A binder at this site has to cover exposed nonpolar side chains, spread over helix, strand and loop, while accommodating the positive charges beside them. The target is an ArnR1-like winged helix-turn-helix domain-containing protein from the TACK group, possibly one domain of it, and the binder is a nanobody. All structures and binding outcomes here are computed predictions, not assay measurements.

Target: MSVLMDAHLRILRRLERAGPEGVVASELIPDRVAREFVLKYLASKGLIVRRRKFRGERVFITTKGLVLLRDYGDGVT

Starting binder: QVQLQESGGGLVQAGGSLRLSCAASGSTSGINNMGWYRQAPGKEREQVAGILNVGSTWYADSVKGRFTISRDNDTVYLQMNSLKPEDTAVYYCAASTRDYYPPEDEYDYWGQGTQVTVSS

Modelled complex:
């Protein structure tokens, strides 16, 4: 049984690439309703952290999210 | 509660290598993230590399392929190869209790810095 959908993995990979800068939440998921639904879910699983910085919310991948990506994102290796 | 001490800086000719060390002491059990920052004269401080307890590493684009961050218990290293004059800066070790790569203002502990000068 899959723990996450492909869309969730794509979000986590984008956050991984961003590193310490994170990604502005509205740039990560433009649709407000979908954004809240998805980000609340990922945060509830400990895979991301949501932080308010300057003019908005930025999103960062956690250690747990990074480990999960290695298990799913690379597949074979 | 945590003290960070950098060493290994100095003067080196372009194309050369240096290895920086950062020893952490004190109450280090809560540290999950360590990294290196640098600041050149007249410029803003920038993160160069980071390492998490789980072994994940991150590098700024300007140093990818030339610098390698590694960790041995309470000591973090930065191996700097193929050095360029633009790498000249004060290099700072930083540590955080966050389990992600946080922005600069969320690093709780900082070393005093070590000068790296790359001559042409």
């Amino acid at each position: 049984m899959s723990v996450l959908m492909d869309a969730h993995l794509r979000i986590l990979r984008r956050l991984e690439r961003a590193g310490p800068e994170g990604v502005v939440a509205s740039e990560l998921i433009p649709d407000r309703v979908a954004r809240e639904f998805v980000l609340k879910y990922l945060a509830s699983k400990g895979l991301i952290v949501r932080r308010r910085k300057f003019r908005g919310e930025r999103v960062f991948i956690t250690t747990k999210g990074l480990v999960l990506l290695r298990d799913y994102g690379d597949g074979v290796t | 509660q945590v003290q960070l001490q950098e060493s290994g800086g100095g003067l080196v000719q372009a194309g050369g290598s240096l290895r920086l060390s950062c020893a952490a002491s004190g109450s280090t059990s809560g540290i999950n993230n360590m990294g290196w920052y640098r600041q050149a004269p007249g410029k803003e401080r920038e993160q160069v590399a980071g390492i998490l307890n789980v072994g994940s590493t991150w590098y700024a684009d300007s140093v990818k392929g030339r610098f390698t961050i590694s960790r041995d218990n309470d000591t973090v290293y930065l191996q700097m190869n193929s050095l360029k004059p633009e790498d000249t800066a004060v290099y700072y070790c930083a540590a955080s209790t966050r389990d992600y790569y946080p922005p600069e203002d969320e690093y709780d502990y900082w070393g005093q810095g070590t000068q790296v000068t790359v001559s042409s």

Numbering is sequential along each chain, with no antibody scheme. Each design is compared with the reference, the best binder up to that point.

## L52P

The binder's L52, in CDR2, only grazes the target's helical residues T63 and L66. With L52P, predicted engagement of the target wanes. No reliable binding pose emerges, perhaps because proline distorts the CDR2 backbone.

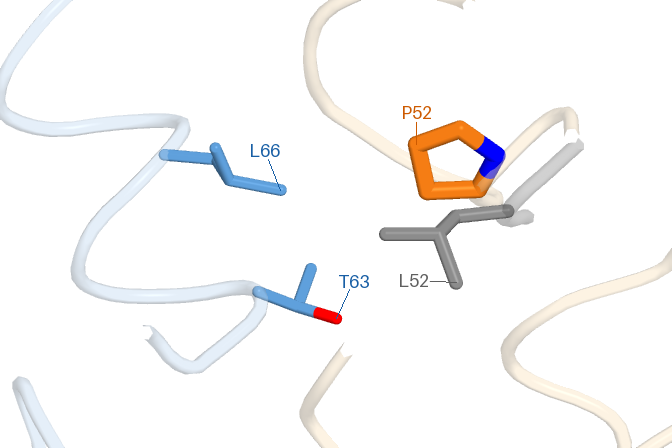
L52P beside T63 and L66, with the old side chain gray, the new one orange and target residues blue. Dashes in these pictures mark polar contacts in a single prediction; the text follows the consensus of the predictions, so the two can differ.

## Y100F

In CDR3, Y100 rests against the target's strand residues V49 and F60 and hydrogen-bonds to its R51. With Y100F in place, the binder is expected to bind about the same. The ring keeps its contacts while the hydrogen bond goes, suggesting that the hydroxyl adds little. The reference retains tyrosine.

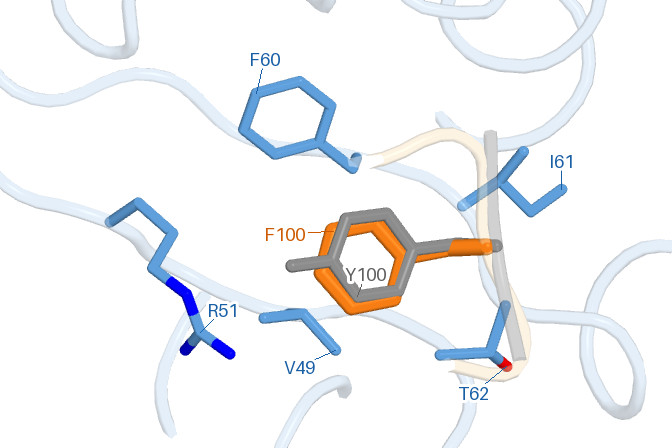
Y100F with target residues V49, R51 and F60.

## L52H

L52H puts a polar ring where leucine skims the target's T63 and L66. It leaves predicted affinity about unchanged. Histidine lies against both and hydrogen-bonds to T63, while the binder's V54 trades T63 for L66. The gains may be offset by the cost of desolvating histidine, and leucine stays.

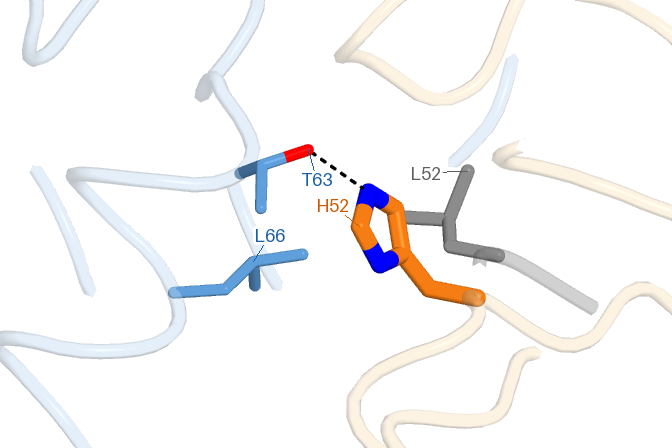
L52H with target residues T63 and L66.

## V54W

CDR2's V54 sits against T63 and V67 on the target helix. When V54W is applied, binding is predicted to weaken. The binder cannot be placed with confidence, probably because the indole is too bulky for this spot.

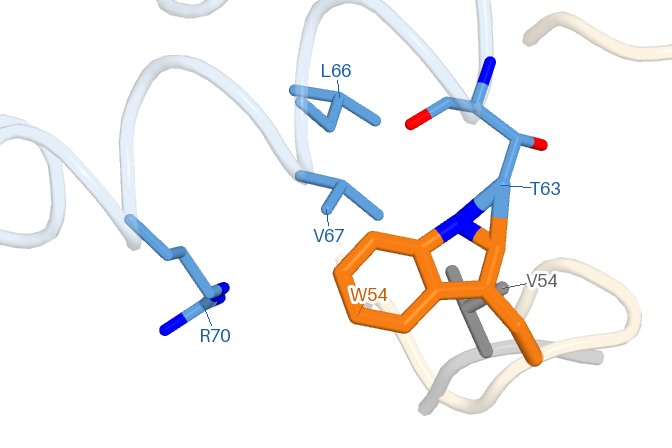
V54W with target residues T63, L66, V67 and R70.

## W58Q

W58, also in CDR2, covers the target's loop at G19 and P20. W58Q gives a predicted loss of affinity. No dependable pose is found, and a flexible amide is likely a poor substitute for a broad ring against glycine and proline.

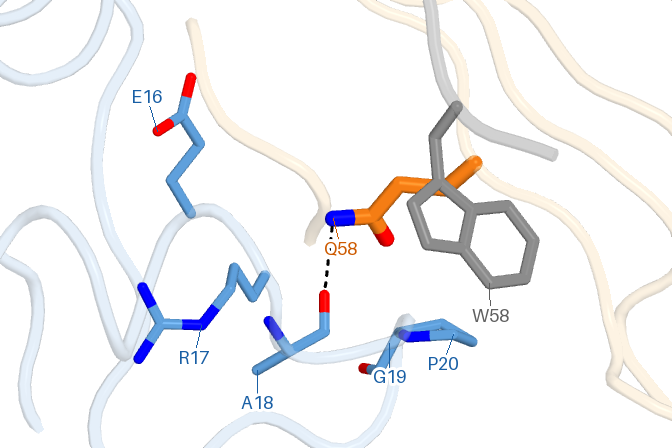
W58Q near the target's A18, G19 and P20.

## Y100E

Y100E places an acid where tyrosine meets the target's V49, F60 and R51. This variant's computed binding is weaker than the reference's. Its pose is uncertain, and any attraction to R51 apparently fails to replace the ring's nonpolar contact.

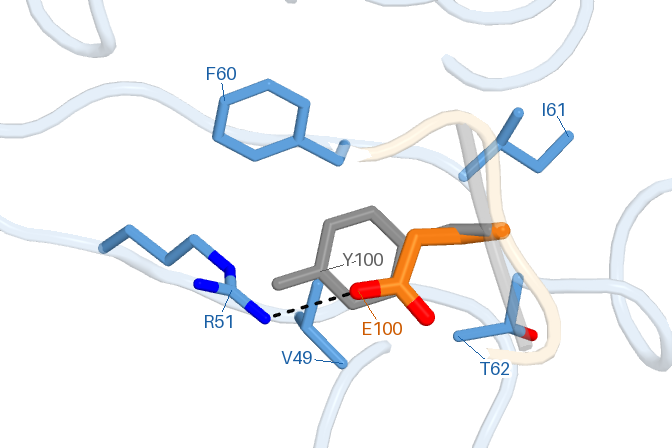
Y100E with target residues V49, R51 and F60.

## V54I

V54I adds one carbon to the valine touching the target's T63 and V67. Predicted engagement intensifies, and this design becomes the reference. Isoleucine keeps those contacts and reaches L66, plausibly covering more of the helix without crowding it.

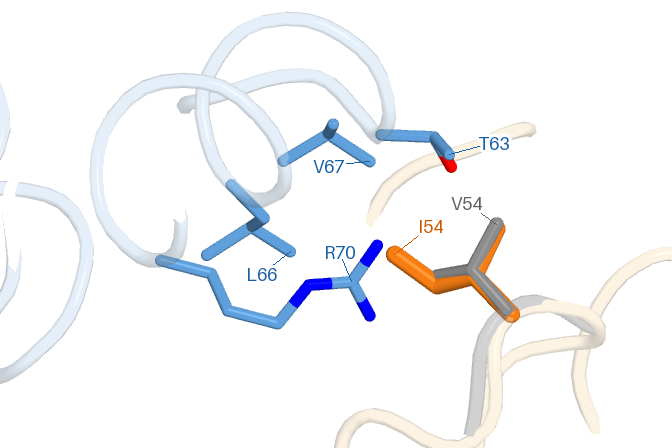
V54I with target residues T63, L66 and V67.

## P102D

CDR3's P102 has only a glancing contact with the target's P20. With P102D, the binder is expected to bind worse. Aspartate forms salt bridges with the target's R51 and K53 and touches F60, while the binder's E104 and D105 pair with K53 and R51, respectively. However, the binder's P103 leaves F60 and its Y101 leaves G19. The loop seems to rearrange, giving up packing that exposed salt bridges do not repay.

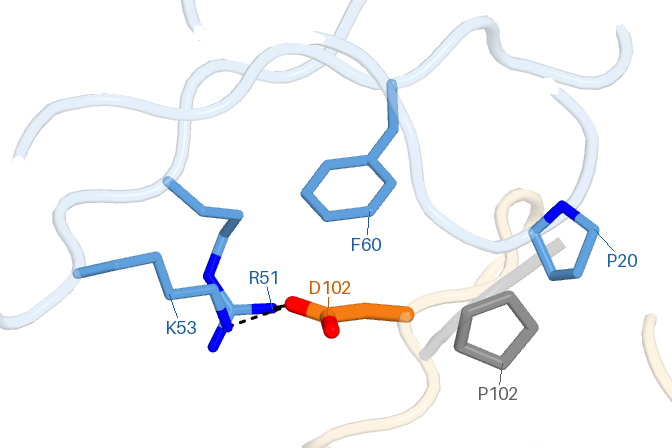
P102D with target residues P20, R51, K53 and F60.

## R98F

The binder's R98, in CDR3, lies near the target's R51, another positive charge. R98F lowers predicted affinity. Although it removes an apparent repulsion, no trustworthy pose results. The contacts do not explain this; arginine may help to shape the acidic CDR3.

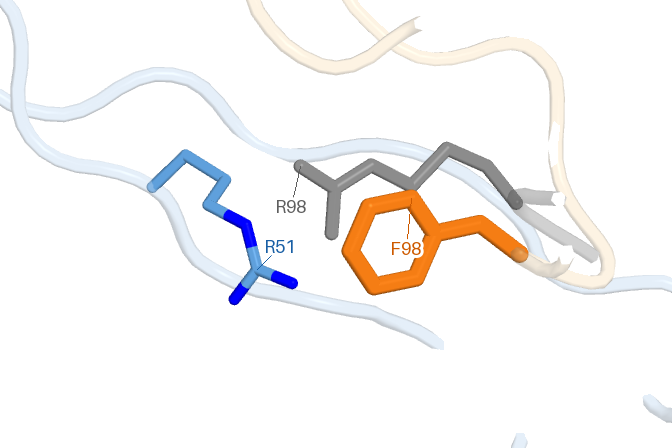
R98F with target residue R51.

## Y101L

In the reference, CDR3's Y101 leans on the target's G19 and P20. When Y101L is applied, binding is predicted to strengthen greatly, making this the new reference. Leucine keeps only the P20 contact, so added contacts cannot account for the gain. A smaller aliphatic side chain may let the loop settle more comfortably.

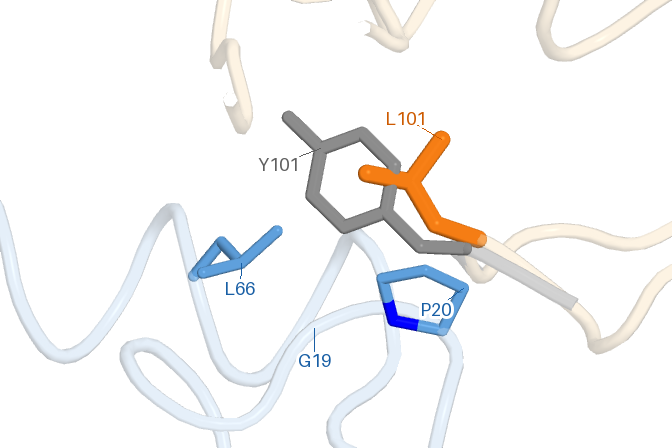
Y101L with target residues G19, P20 and L66.

## I54Q

The binder's I54 now rests on the target's T63 and L66. I54Q brings a large predicted loss of affinity. Glutamine keeps T63 but loses L66, consistent with this helix face preferring a compact hydrocarbon to an amide.

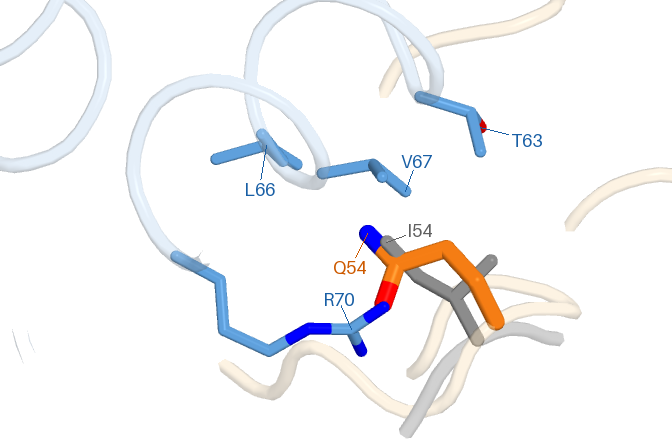
I54Q with target residues T63, L66 and V67.

## S56V

S56V mutates a CDR2 serine that just brushes the target's L66. The variant's modelled binding is weaker than the reference's. Valine settles against L66, but the binder's I54 loses its own contact there, so the neighbours may compete for the same surface.

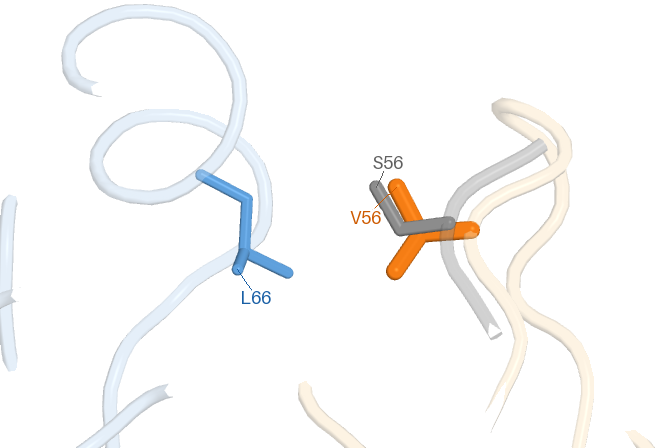
S56V with target residue L66.

## E106Y

In the reference, CDR3's E106 forms salt bridges with the target's R51 and K53. With E106Y, predicted engagement falls sharply. Tyrosine hardly reaches either residue, and the lost charge pairing is the likely cause.

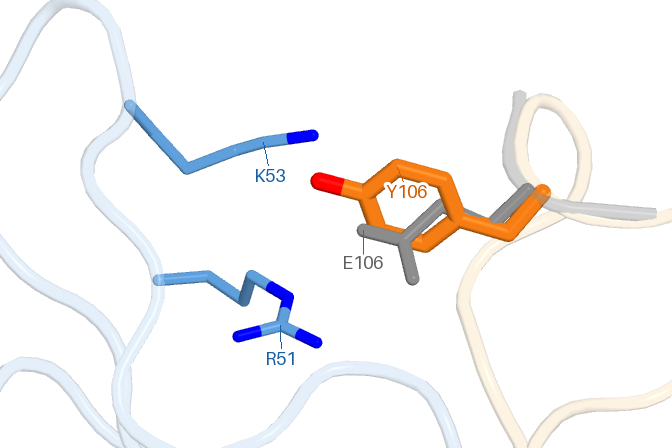
E106Y with target residues R51 and K53.

## L52M

L52M gives a more flexible side chain to the position lightly touching the target's T63 and L66. The binder is expected to bind about equally well. Methionine contacts T63 and the binder's D99 gains a hydrogen bond to it, but L101 comes away from the target's P20. These shifts may cancel, and the reference keeps leucine.

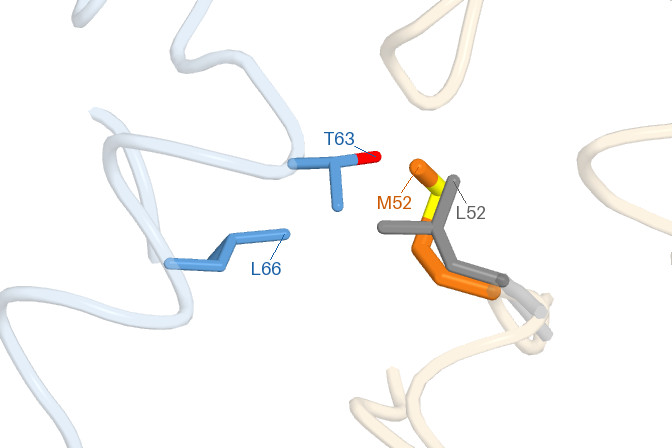
L52M with target residues T63 and L66.

## L101F

L101F returns a ring to the CDR3 position where leucine meets the target's P20. It lowers predicted affinity. The P20 contact survives, so the contacts offer no explanation. With tyrosine also trailing leucine, ring bulk or shape seems a likelier problem than the hydroxyl alone.

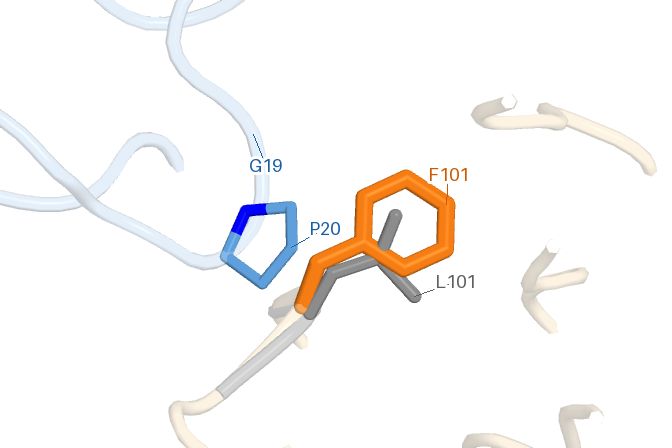
L101F with target residues G19 and P20.

## W58Y

W58Y swaps the indole lying over the target's G19 and P20 for a smaller ring. Binding is predicted to weaken greatly. Tyrosine holds P20 but loses G19. Taken with the glutamine design, this suggests that the loop needs tryptophan's full breadth.

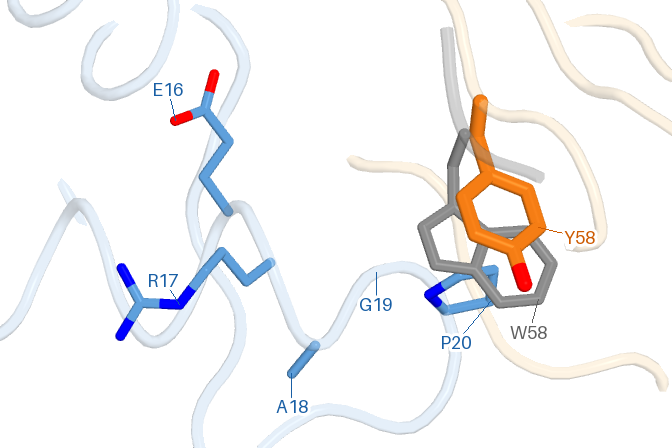
W58Y near the target's A18, G19 and P20.

## P102A

P102A removes the proline ring that skirts the target's P20. The result is a predicted gain in affinity, and the design becomes the reference. Alanine is just as marginal to P20, so direct contact does not explain it. It may relax CDR3 without the charge that appears to pull the loop aside with aspartate.

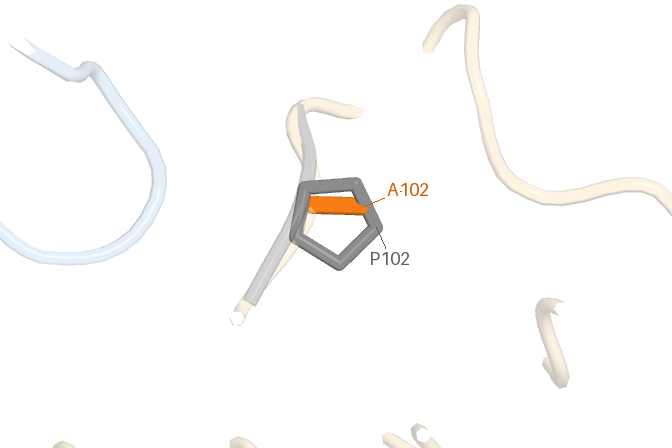
P102A, with no target residue close enough to be drawn.

## Y100V

The reference's Y100 still lies against the target's V49 and F60, now without the R51 hydrogen bond. Computed binding of Y100V is far weaker than the reference's. No convincing pose remains; valine is nonpolar but probably too short to span this patch.

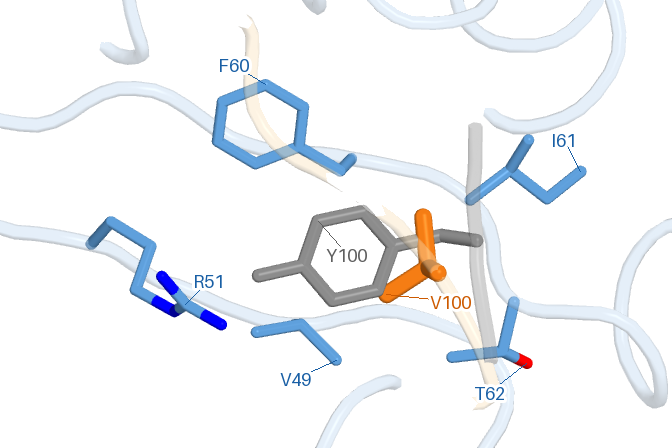
Y100V with target residues V49, R51 and F60.

## Y100T

Y100T replaces the same ring over the target's V49 and F60 with a small hydroxyl-bearing side chain. Predicted engagement drops steeply, and the binder's placement is unresolved. Of the replacements tried here, only phenylalanine matches tyrosine, which points to a need for the aromatic ring.

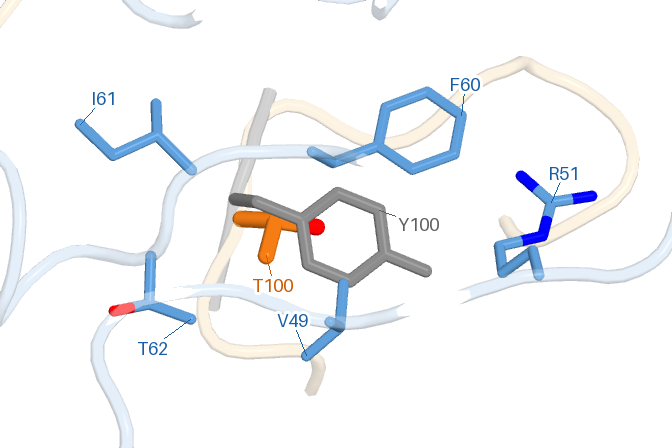
Y100T with target residues V49, R51 and F60.

## What the target wants

The best design overall carries V54I, Y101L and P102A. It is predicted to bind far better than the starting binder, with a confidently modelled interface.

Final binder: QVQLQESGGGLVQAGGSLRLSCAASGSTSGINNMGWYRQAPGKEREQVAGILNIGSTWYADSVKGRFTISRDNDTVYLQMNSLKPEDTAVYYCAASTRDYLAPEDEYDYWGQGTQVTVSS

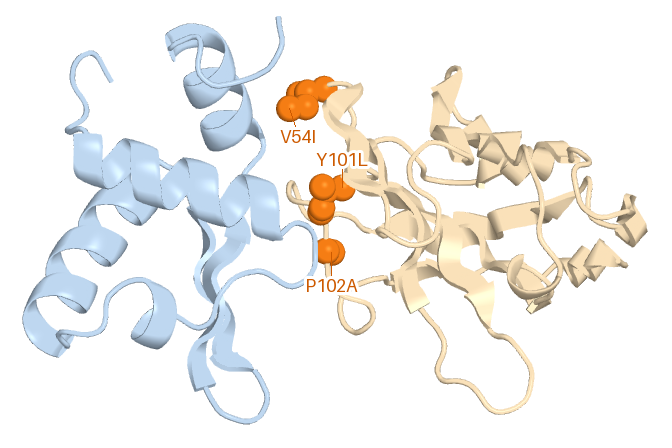
The final complex, with the target pale blue, the binder pale orange and side chains that differ from the start as orange spheres.

The predictions favor nonpolar side chains sized to each patch. The target's V49 and F60 call for an aromatic ring at binder position 100. Its G19–P20 loop suits tryptophan at 58, with leucine preferred over a ring at 101. The helix face at T63 and L66 does best with isoleucine at 54, while tryptophan and glutamine fare poorly.

The target's R51 and K53 favor an acid at binder position 106. In the final model, the binder's D105 also pairs with K53, its D99 makes a backbone hydrogen bond with T63, and its S56 hydrogen-bonds to R70. Position 102 does best with small, neutral alanine, and 52 tolerates histidine or methionine.

The predictions argue against proline at 52, valine at 56, phenylalanine at 98 and aspartate at 102. Extra contacts or salt bridges are no assurance of better predicted binding, especially when they displace packing already in place.